Client: A methionine sits at the middle of the target's binding site, with both helices of a small binder reaching toward it. The target is a bacterial toxin YdaT domain-containing protein from Enterobacteriaceae, possibly just one domain of it.

The target sequence: MFAHQSVSRKTDCDISHEDIRCAVRGWAASEGGQEAVAIMIVNAWKAHGSAGLKLPDDTARQKQKIFRWLDGDSPRYREYIRILTPAILDVLPVEFRNRVIAPDLKMLLVTTGMKETSEAIQAVAMDAPEHQKLKEISEGIISMFRLDPSLISPLMDMVTMTLGIV

The starting binder, 69 residues long: MEEREERRRRARETLLRFLEKQQEYKEAIQEAYLYKNYDGDGGEKLDELIQQYLRDMIEAFKAAFELLR

A model of the two together, with the target as the first chain:
Amino acid sequence: MFAHQSVSRKTDCDISHEDIRCAVRGWAASEGGQEAVAIMIVNAWKAHGSAGLKLPDDTARQKQKIFRWLDGDSPRYREYIRILTPAILDVLPVEFRNRVIAPDLKMLLVTTGMKETSEAIQAVAMDAPEHQKLKEISEGIISMFRLDPSLISPLMDMVTMTLGIV
Amino acid sequence: MEEREERRRRARETLLRFLEKQQEYKEAIQEAYLYKNYDGDGGEKLDELIQQYLRDMIEAFKAAFELLR
Repeated sequence: MFAHQSVSRKTDCDISHEDIRCAVRGWAASEGGQEAVAIMIVNAWKAHGSAGLKLPDDTARQKQKIFRWLDGDSPRYREYIRILTPAILDVLPVEFRNRVIAPDLKMLLVTTGMKETSEAIQAVAMDAPEHQKLKEISEGIISMFRLDPSLISPLMDMVTMTLGIV
Repeated sequence: MEEREERRRRARETLLRFLEKQQEYKEAIQEAYLYKNYDGDGGEKLDELIQQYLRDMIEAFKAAFELLR
């Protein structure tokens, strides 16, 4: 279901063959093996209409071809994987899919988060004016939420403890 | 009173130590990102480094809040 415009734009131009290789190989190593992964990819490809490729009916041969294409660097193998990419993205577990779709976003969030937290820590460590300390701390907290939303509970605990002391 | 001053001193030391380690984290994370495709667990190493950084950052923010109290 990644044919929506926002996902399709990202899928069309920015997907690296190497990122797809790493994600699919990591998935196969963490779950069921290469043949199970290939079966899921082929089933999704059939659901997309079976266009652009000829794959054998035999699942072991399907696996051999898909992983040969993943590991290859030829323009032909890259094109075969590009054709499979929508199906691959449909079945990749979310942790591996995120490595493919948003690798630059993750590094942007990490880099931005490091900058904002360093500024917050420096403002407090150097005893900057109170308004500046509060501004920088707020920006640091926001950057941590953007990087990892699961941090909401420990960050809320810290805010609550500070307000309860003041 | 003296216990509060000692907690604040330790908090400041924690902040300064975190700032000193920040460049080390930045370089390690950037290197893991550049090489994430060169072996089968490159993305896993990147995720582990990011999680280590986040844990240290949370402790630094706890120390920062101690100085704001």

How do they fit together?

Consultant: All structures and outcomes here are computed predictions, not measurements. That methionine is the target's M114, in a largely helical, hydrophobic site. The binder's first helix runs past target M107, M114 and I121, while its second lays F61 and F65 against target I137 and M158. Each candidate is compared with the parent, the best design up to that point.

Client: What does R69W do, at the binder's very end?

Consultant: The modelled interface deteriorates. The arginine only grazes target I165, and with tryptophan no reliable pose emerges, so the contacts offer no explanation.

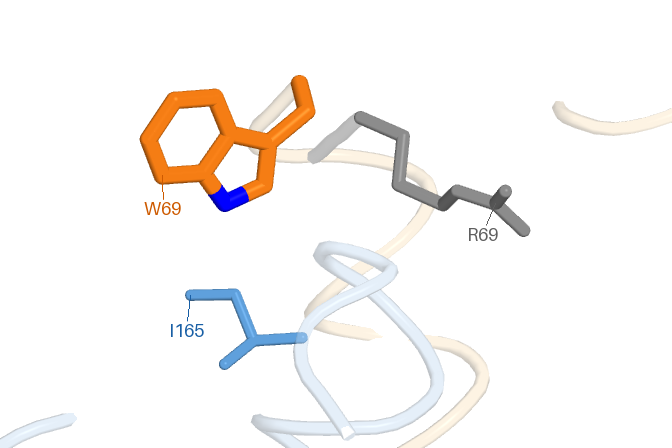
R69W near target I165, with the old side chain gray, the new one orange and target residues blue. These views use one predicted model apiece and draw its polar contacts as dashes; the text follows the consensus of the predictions, so the two can differ.

Client: Next come Y33E in the first helix and F61I in the second.

Consultant: This candidate is predicted to bind far worse, with no dependable placement. In the parent, Y33 hydrogen-bonds to target D104 and rests on M107, while F61 nestles among target residues including T117, A120, I137 and M144. Glutamate might repel D104, and isoleucine might underfill the ring's space. Either could be responsible.

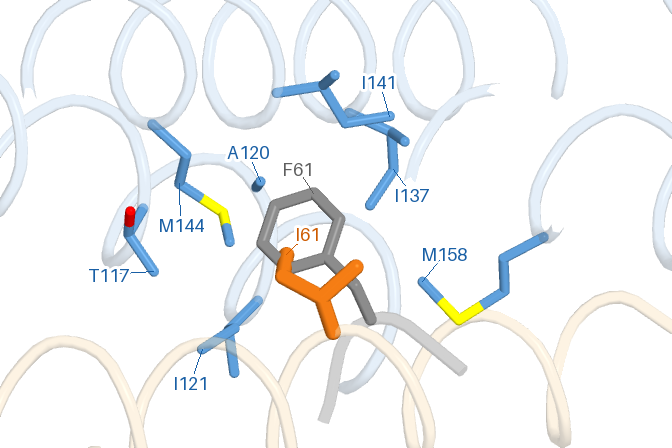
F61I among target T117, A120, I121, I137, I141, M144 and M158.

Client: How about Y53F, I58L and K62M, all in the second helix?

Consultant: The modelled interaction gets weaker, and the pose shifts. Binder positions 53 and 62 keep their respective partners, target M114 and M158, and L58 meets target L155 and M158 more fully than isoleucine does. These hydrophobic contacts look reasonable and leave the decline unexplained.

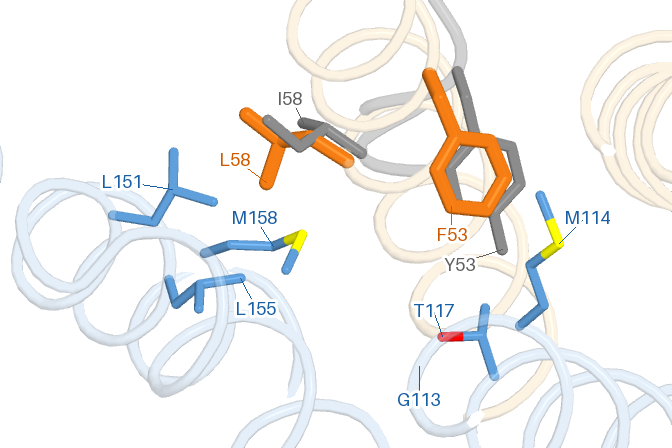
I58L and Y53F with target G113, M114, T117, L151, L155 and M158.

Client: And Y53W alone?

Consultant: The modelled interface improves greatly, and this becomes the parent. Tyrosine leans on target M114, whereas tryptophan also covers G113 and reaches L147. Glycine has no side chain, so it probably leaves room for a broad ring to lie against the helix. Binder Q22 also gains a hydrogen bond to target T117.

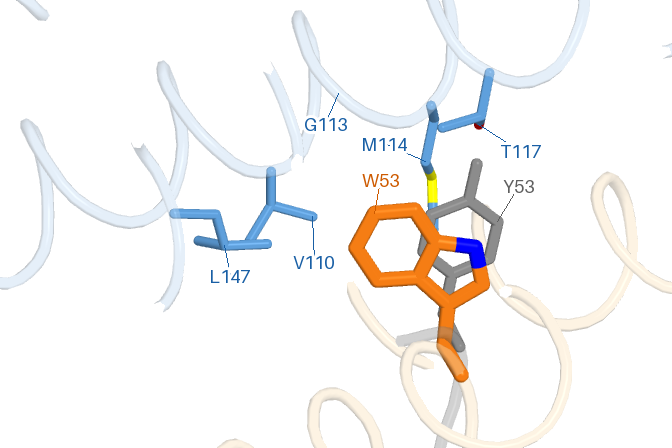
Y53W beside target V110, G113, M114, T117 and L147.

Client: What about I50F, a turn earlier in that helix?

Consultant: It is predicted to bind worse. Isoleucine touches target K106 and V110; phenylalanine keeps V110 but trades K106 for L147. Binder Q22 loses its bond to target T117. The ring may crowd an area that binder W53 already occupies.

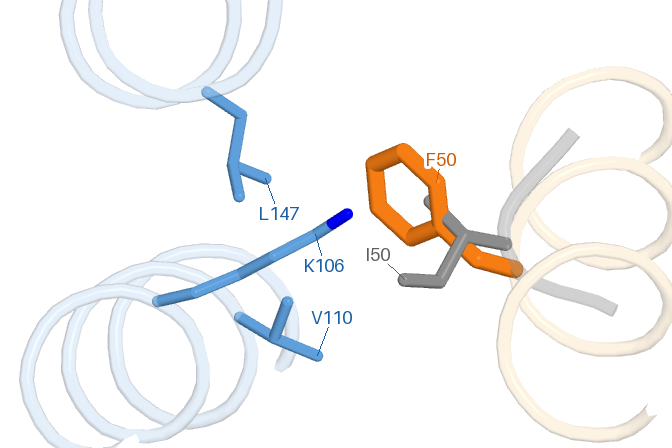
I50F near target K106, V110 and L147.

Client: Farther along the second helix, what follows from A64K?

Consultant: The modelled interaction gets much weaker, and the binder adopts a different pose. Alanine fits against target V124, while lysine ends up hydrogen-bonded to the backbone of target G164. A long, charged side chain probably cannot fit the original snug, nonpolar spot.

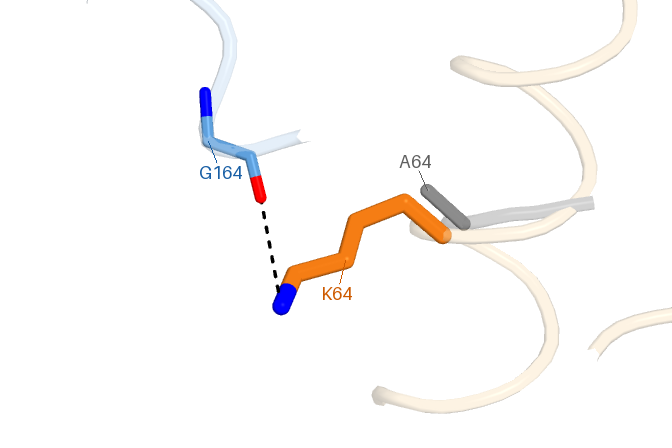
A64K and target G164, with the old binder laid onto the new pose.

Client: Suppose L19K and I29V in the first helix join L54F in the second.

Consultant: Predicted binding is far worse, and the pose is uncertain. The parent's L19 lies against target S118, I121 and Q122, its I29 against M107 and V110, and its L54 against L147, D148 and L151. Adding charge, shortening a side chain and adding bulk could each disturb that fit.

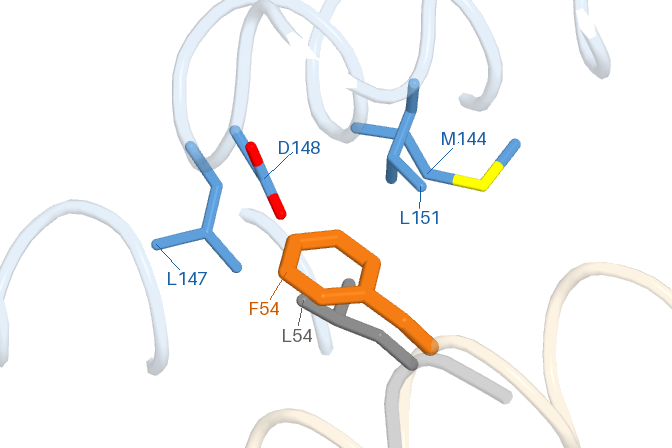
L54F laid onto the earlier pose, near target M144, L147, D148 and L151.

Client: What happens with Q22N in the first helix and Q51W in the second?

Consultant: The modelled interface deteriorates sharply, leaving no trustworthy pose. Binder Q22 hydrogen-bonds to target T117, S118 and the M114 backbone, which the shorter asparagine may struggle to reach. But binder Q51, which only skims target D148, becomes much bulkier too, so the cause stays open.

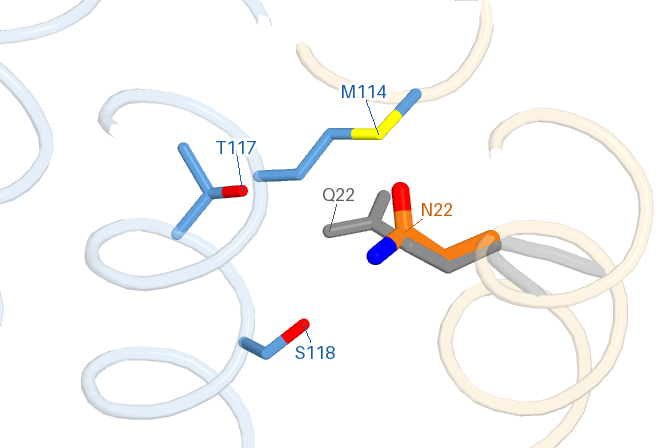
Q22N laid onto the earlier pose, beside target M114, T117 and S118.

Client: Now take L15A and L16F in the first helix, with I58L.

Consultant: The candidate is predicted to bind better, and all three replacements carry forward. Alanine gives up most of L15's contact with target I121, V124 and A125, but F16 settles onto target A125 and M126, where leucine hardly reaches. Binder L58 adds target M158 to L155. Broader hydrophobic coverage may offset the loss of Q22's bonds to target M114 and T117, though no single replacement can take the credit.

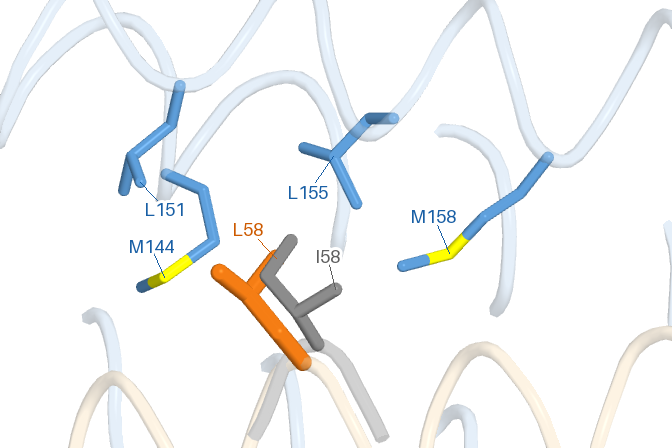
I58L with target M144, L151, L155 and M158.

Client: How do F18Y, in the first helix, and L68F, near the binder's end, fare?

Consultant: Together they make the modelled interaction weaker. Binder position 18 stays on target I121. F68 retains target V124 and K133 and adds L134, I137 and L163, but binder L58 loses target L155 and M158. Extra bulk at the end may unseat the middle of the helix, though the new hydroxyl could also matter.

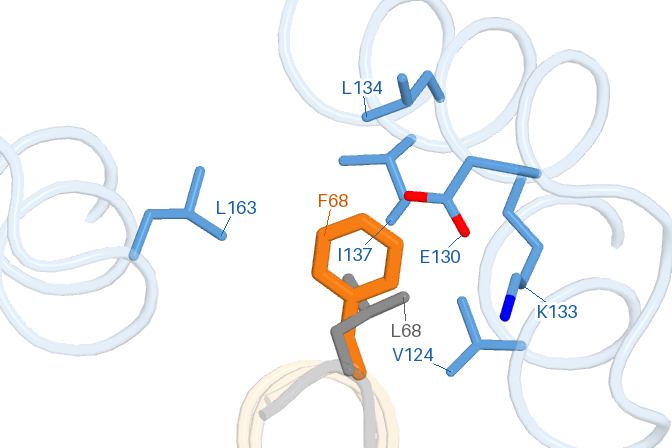
L68F among target V124, E130, K133, L134, I137 and L163.

Client: What of K36V and N37R in the binder's loop, plus F61Y?

Consultant: Predicted binding is about the same, so the parent stays. Binder position 36 has no lasting contact either way. R37 forms salt bridges with target D19 and D104, and Y61 keeps most of phenylalanine's neighbors while hydrogen-bonding to the target's I137 backbone. The cost of shedding water may cancel these polar gains.

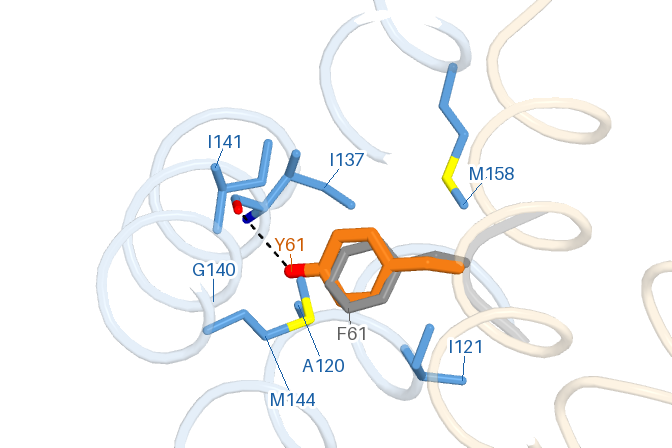
F61Y among target A120, I121, I137, G140, I141, M144 and M158.

Client: And F18N by itself?

Consultant: It is predicted to bind much worse. Phenylalanine covers target I121, and asparagine holds no consistent contact. Binder A60 loses target I121 as well. A small, polar side chain probably cannot shield that hydrophobic patch.

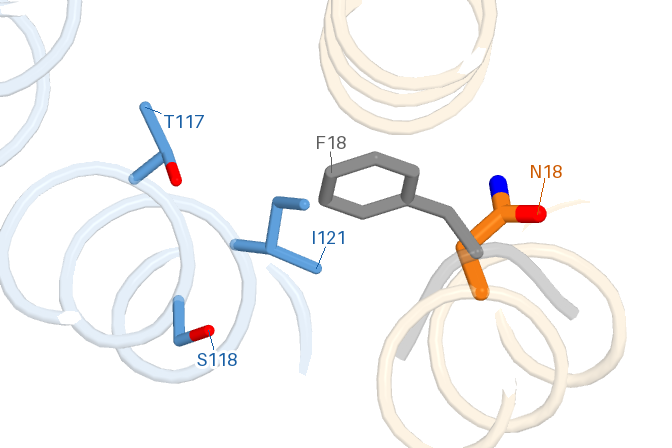
F18N near target T117, S118 and I121.

Client: Next are Y25D in the first helix and K62R in the second.

Consultant: The modelled interface improves, and both pass into the parent. Binder position 25 only brushes target M114 before and after, and arginine rests on target M158 as lysine does. Elsewhere, binder Q22 gains a hydrogen bond to target S118, and L58 reaches target P154. The benefit may be indirect, since the replaced positions keep the same partners.

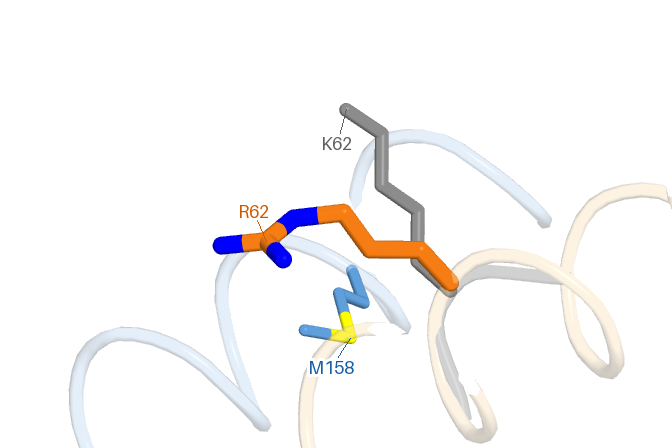
K62R beside target M158.

Client: What if W53Y restores the original tyrosine?

Consultant: The modelled interaction gets weaker. Tyrosine holds target M114 but loses G113 and M144. This mirrors the earlier result and supports the inference that tryptophan's larger surface matters here.

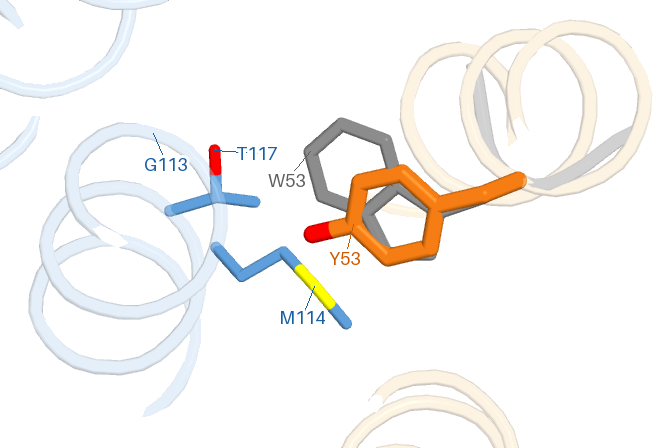
W53Y with target G113, M114 and T117, the old binder laid onto the new pose.

Client: Consider R10E, A15I and Q22A, all in the first helix.

Consultant: That candidate is predicted to bind far worse. Binder position 10 stays clear of the target. I15 gains contact with target I121, but neighboring F16 loses target A125 and M126, and A22 cannot make glutamine's bond to target S118. Either loss might contribute, as might the charge reversal.

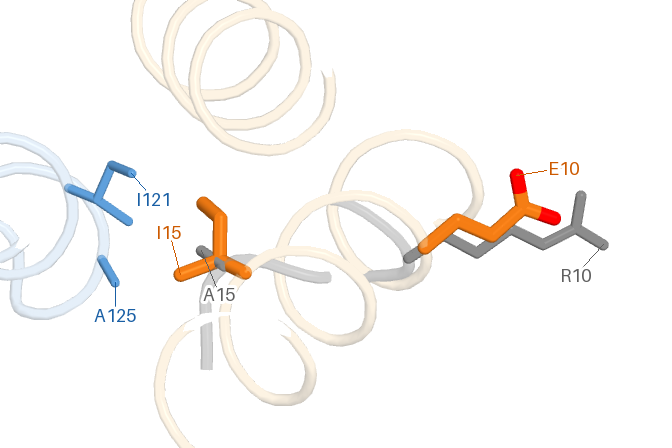
A15I and R10E, with target I121 and A125.

Client: What does the loop replacement N37R do alone?

Consultant: The modelled interface is essentially unchanged, and the parent stands. Neither side chain keeps in touch with the target. The earlier salt bridges do not recur, which suggests they are not a dependable anchor.

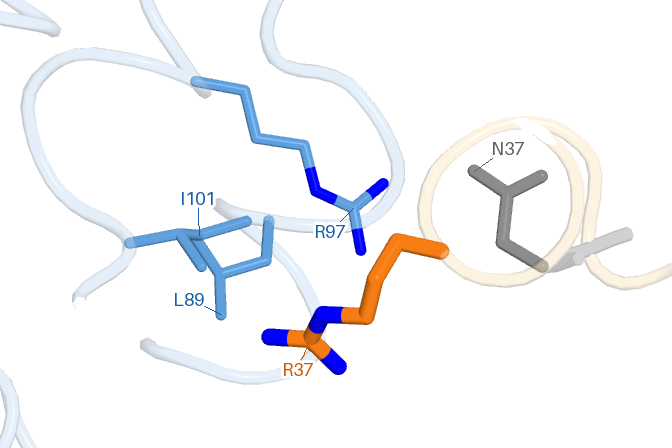
N37R with target L89, R97 and I101, the old binder laid onto the new pose.

Client: And E6R, early in the first helix?

Consultant: Predicted binding holds about level, so it is not kept. Neither glutamate nor arginine engages the target, which probably explains why the charge matters little. Binder Y33 loses contact with target D104 at no evident cost.

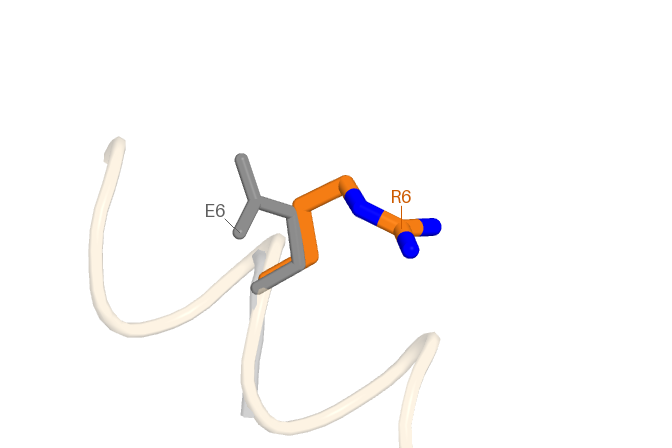
E6R, with the old binder laid onto the new pose and no target residue close enough to draw.

Client: What about F16L in the first helix, with F65Y and L68W in the second?

Consultant: The modelled interface deteriorates markedly. L16 loses target M126 and scarcely reaches A125. Y65 keeps target T162 but surrenders I137, M158 and V159. W68 spreads onto target L134 and I137 and hydrogen-bonds to E130, yet that apparently cannot make up for the lost hydrophobic contacts. The individual effects cannot be separated.

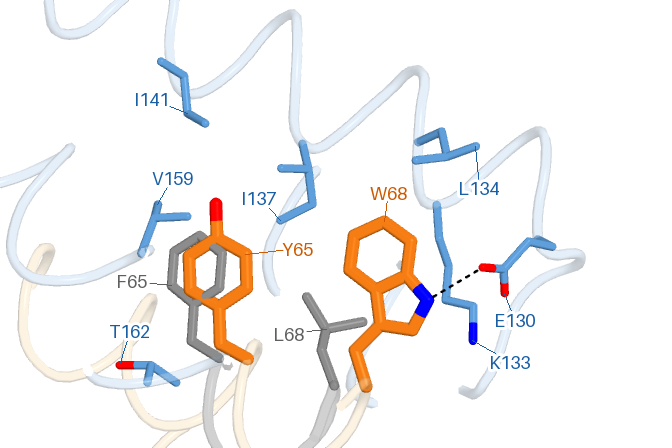
L68W and F65Y with target E130, K133, L134, I137, I141, V159 and T162.

Client: Which design comes out best overall?

Consultant: The one carrying L15A, L16F, Y25D, Y53W, I58L and K62R. It is predicted to bind far better than the start, with a confidently modelled interface.

Its sequence: MEEREERRRRARETAFRFLEKQQEDKEAIQEAYLYKNYDGDGGEKLDELIQQWLRDMLEAFRAAFELLR

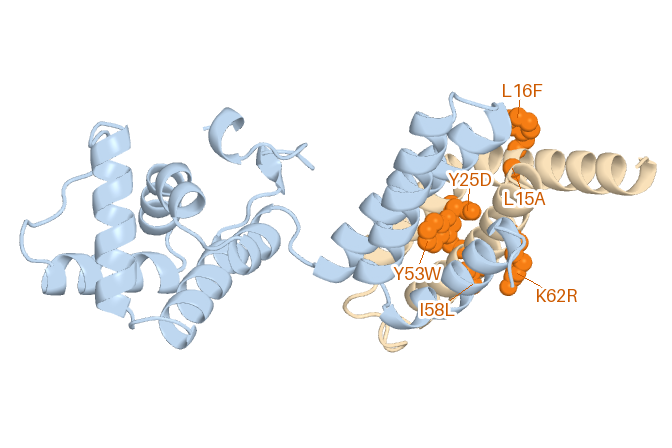
The final complex, target pale blue and binder pale orange, with side chains that differ from the start as orange spheres.

Client: So what does this target want from a binder?

Consultant: The predictions favor hydrophobic side chains matched in size to their places. Single replacements give the clearest evidence: tryptophan at binder position 53 over target G113 and M114, phenylalanine at 18 on target I121, compact isoleucine at 50 on target V110, and alanine at 64 against target V124.

Combined replacements suggest, less firmly, an aromatic ring at binder position 61 between target T117 and I137, phenylalanine at 16 by target M126, and phenylalanine at 65 by target M158 and V159. The favored design also has leucine at 58 on target L155 and glutamine at 22 bonding to target S118.

The models argue against a small polar residue at binder position 18, lysine at 64, and aromatic bulk at 50, 69 and possibly 68. Arginine at 6 or 37 brings no predicted benefit, and a new contact counts for little when established hydrophobic ones are lost.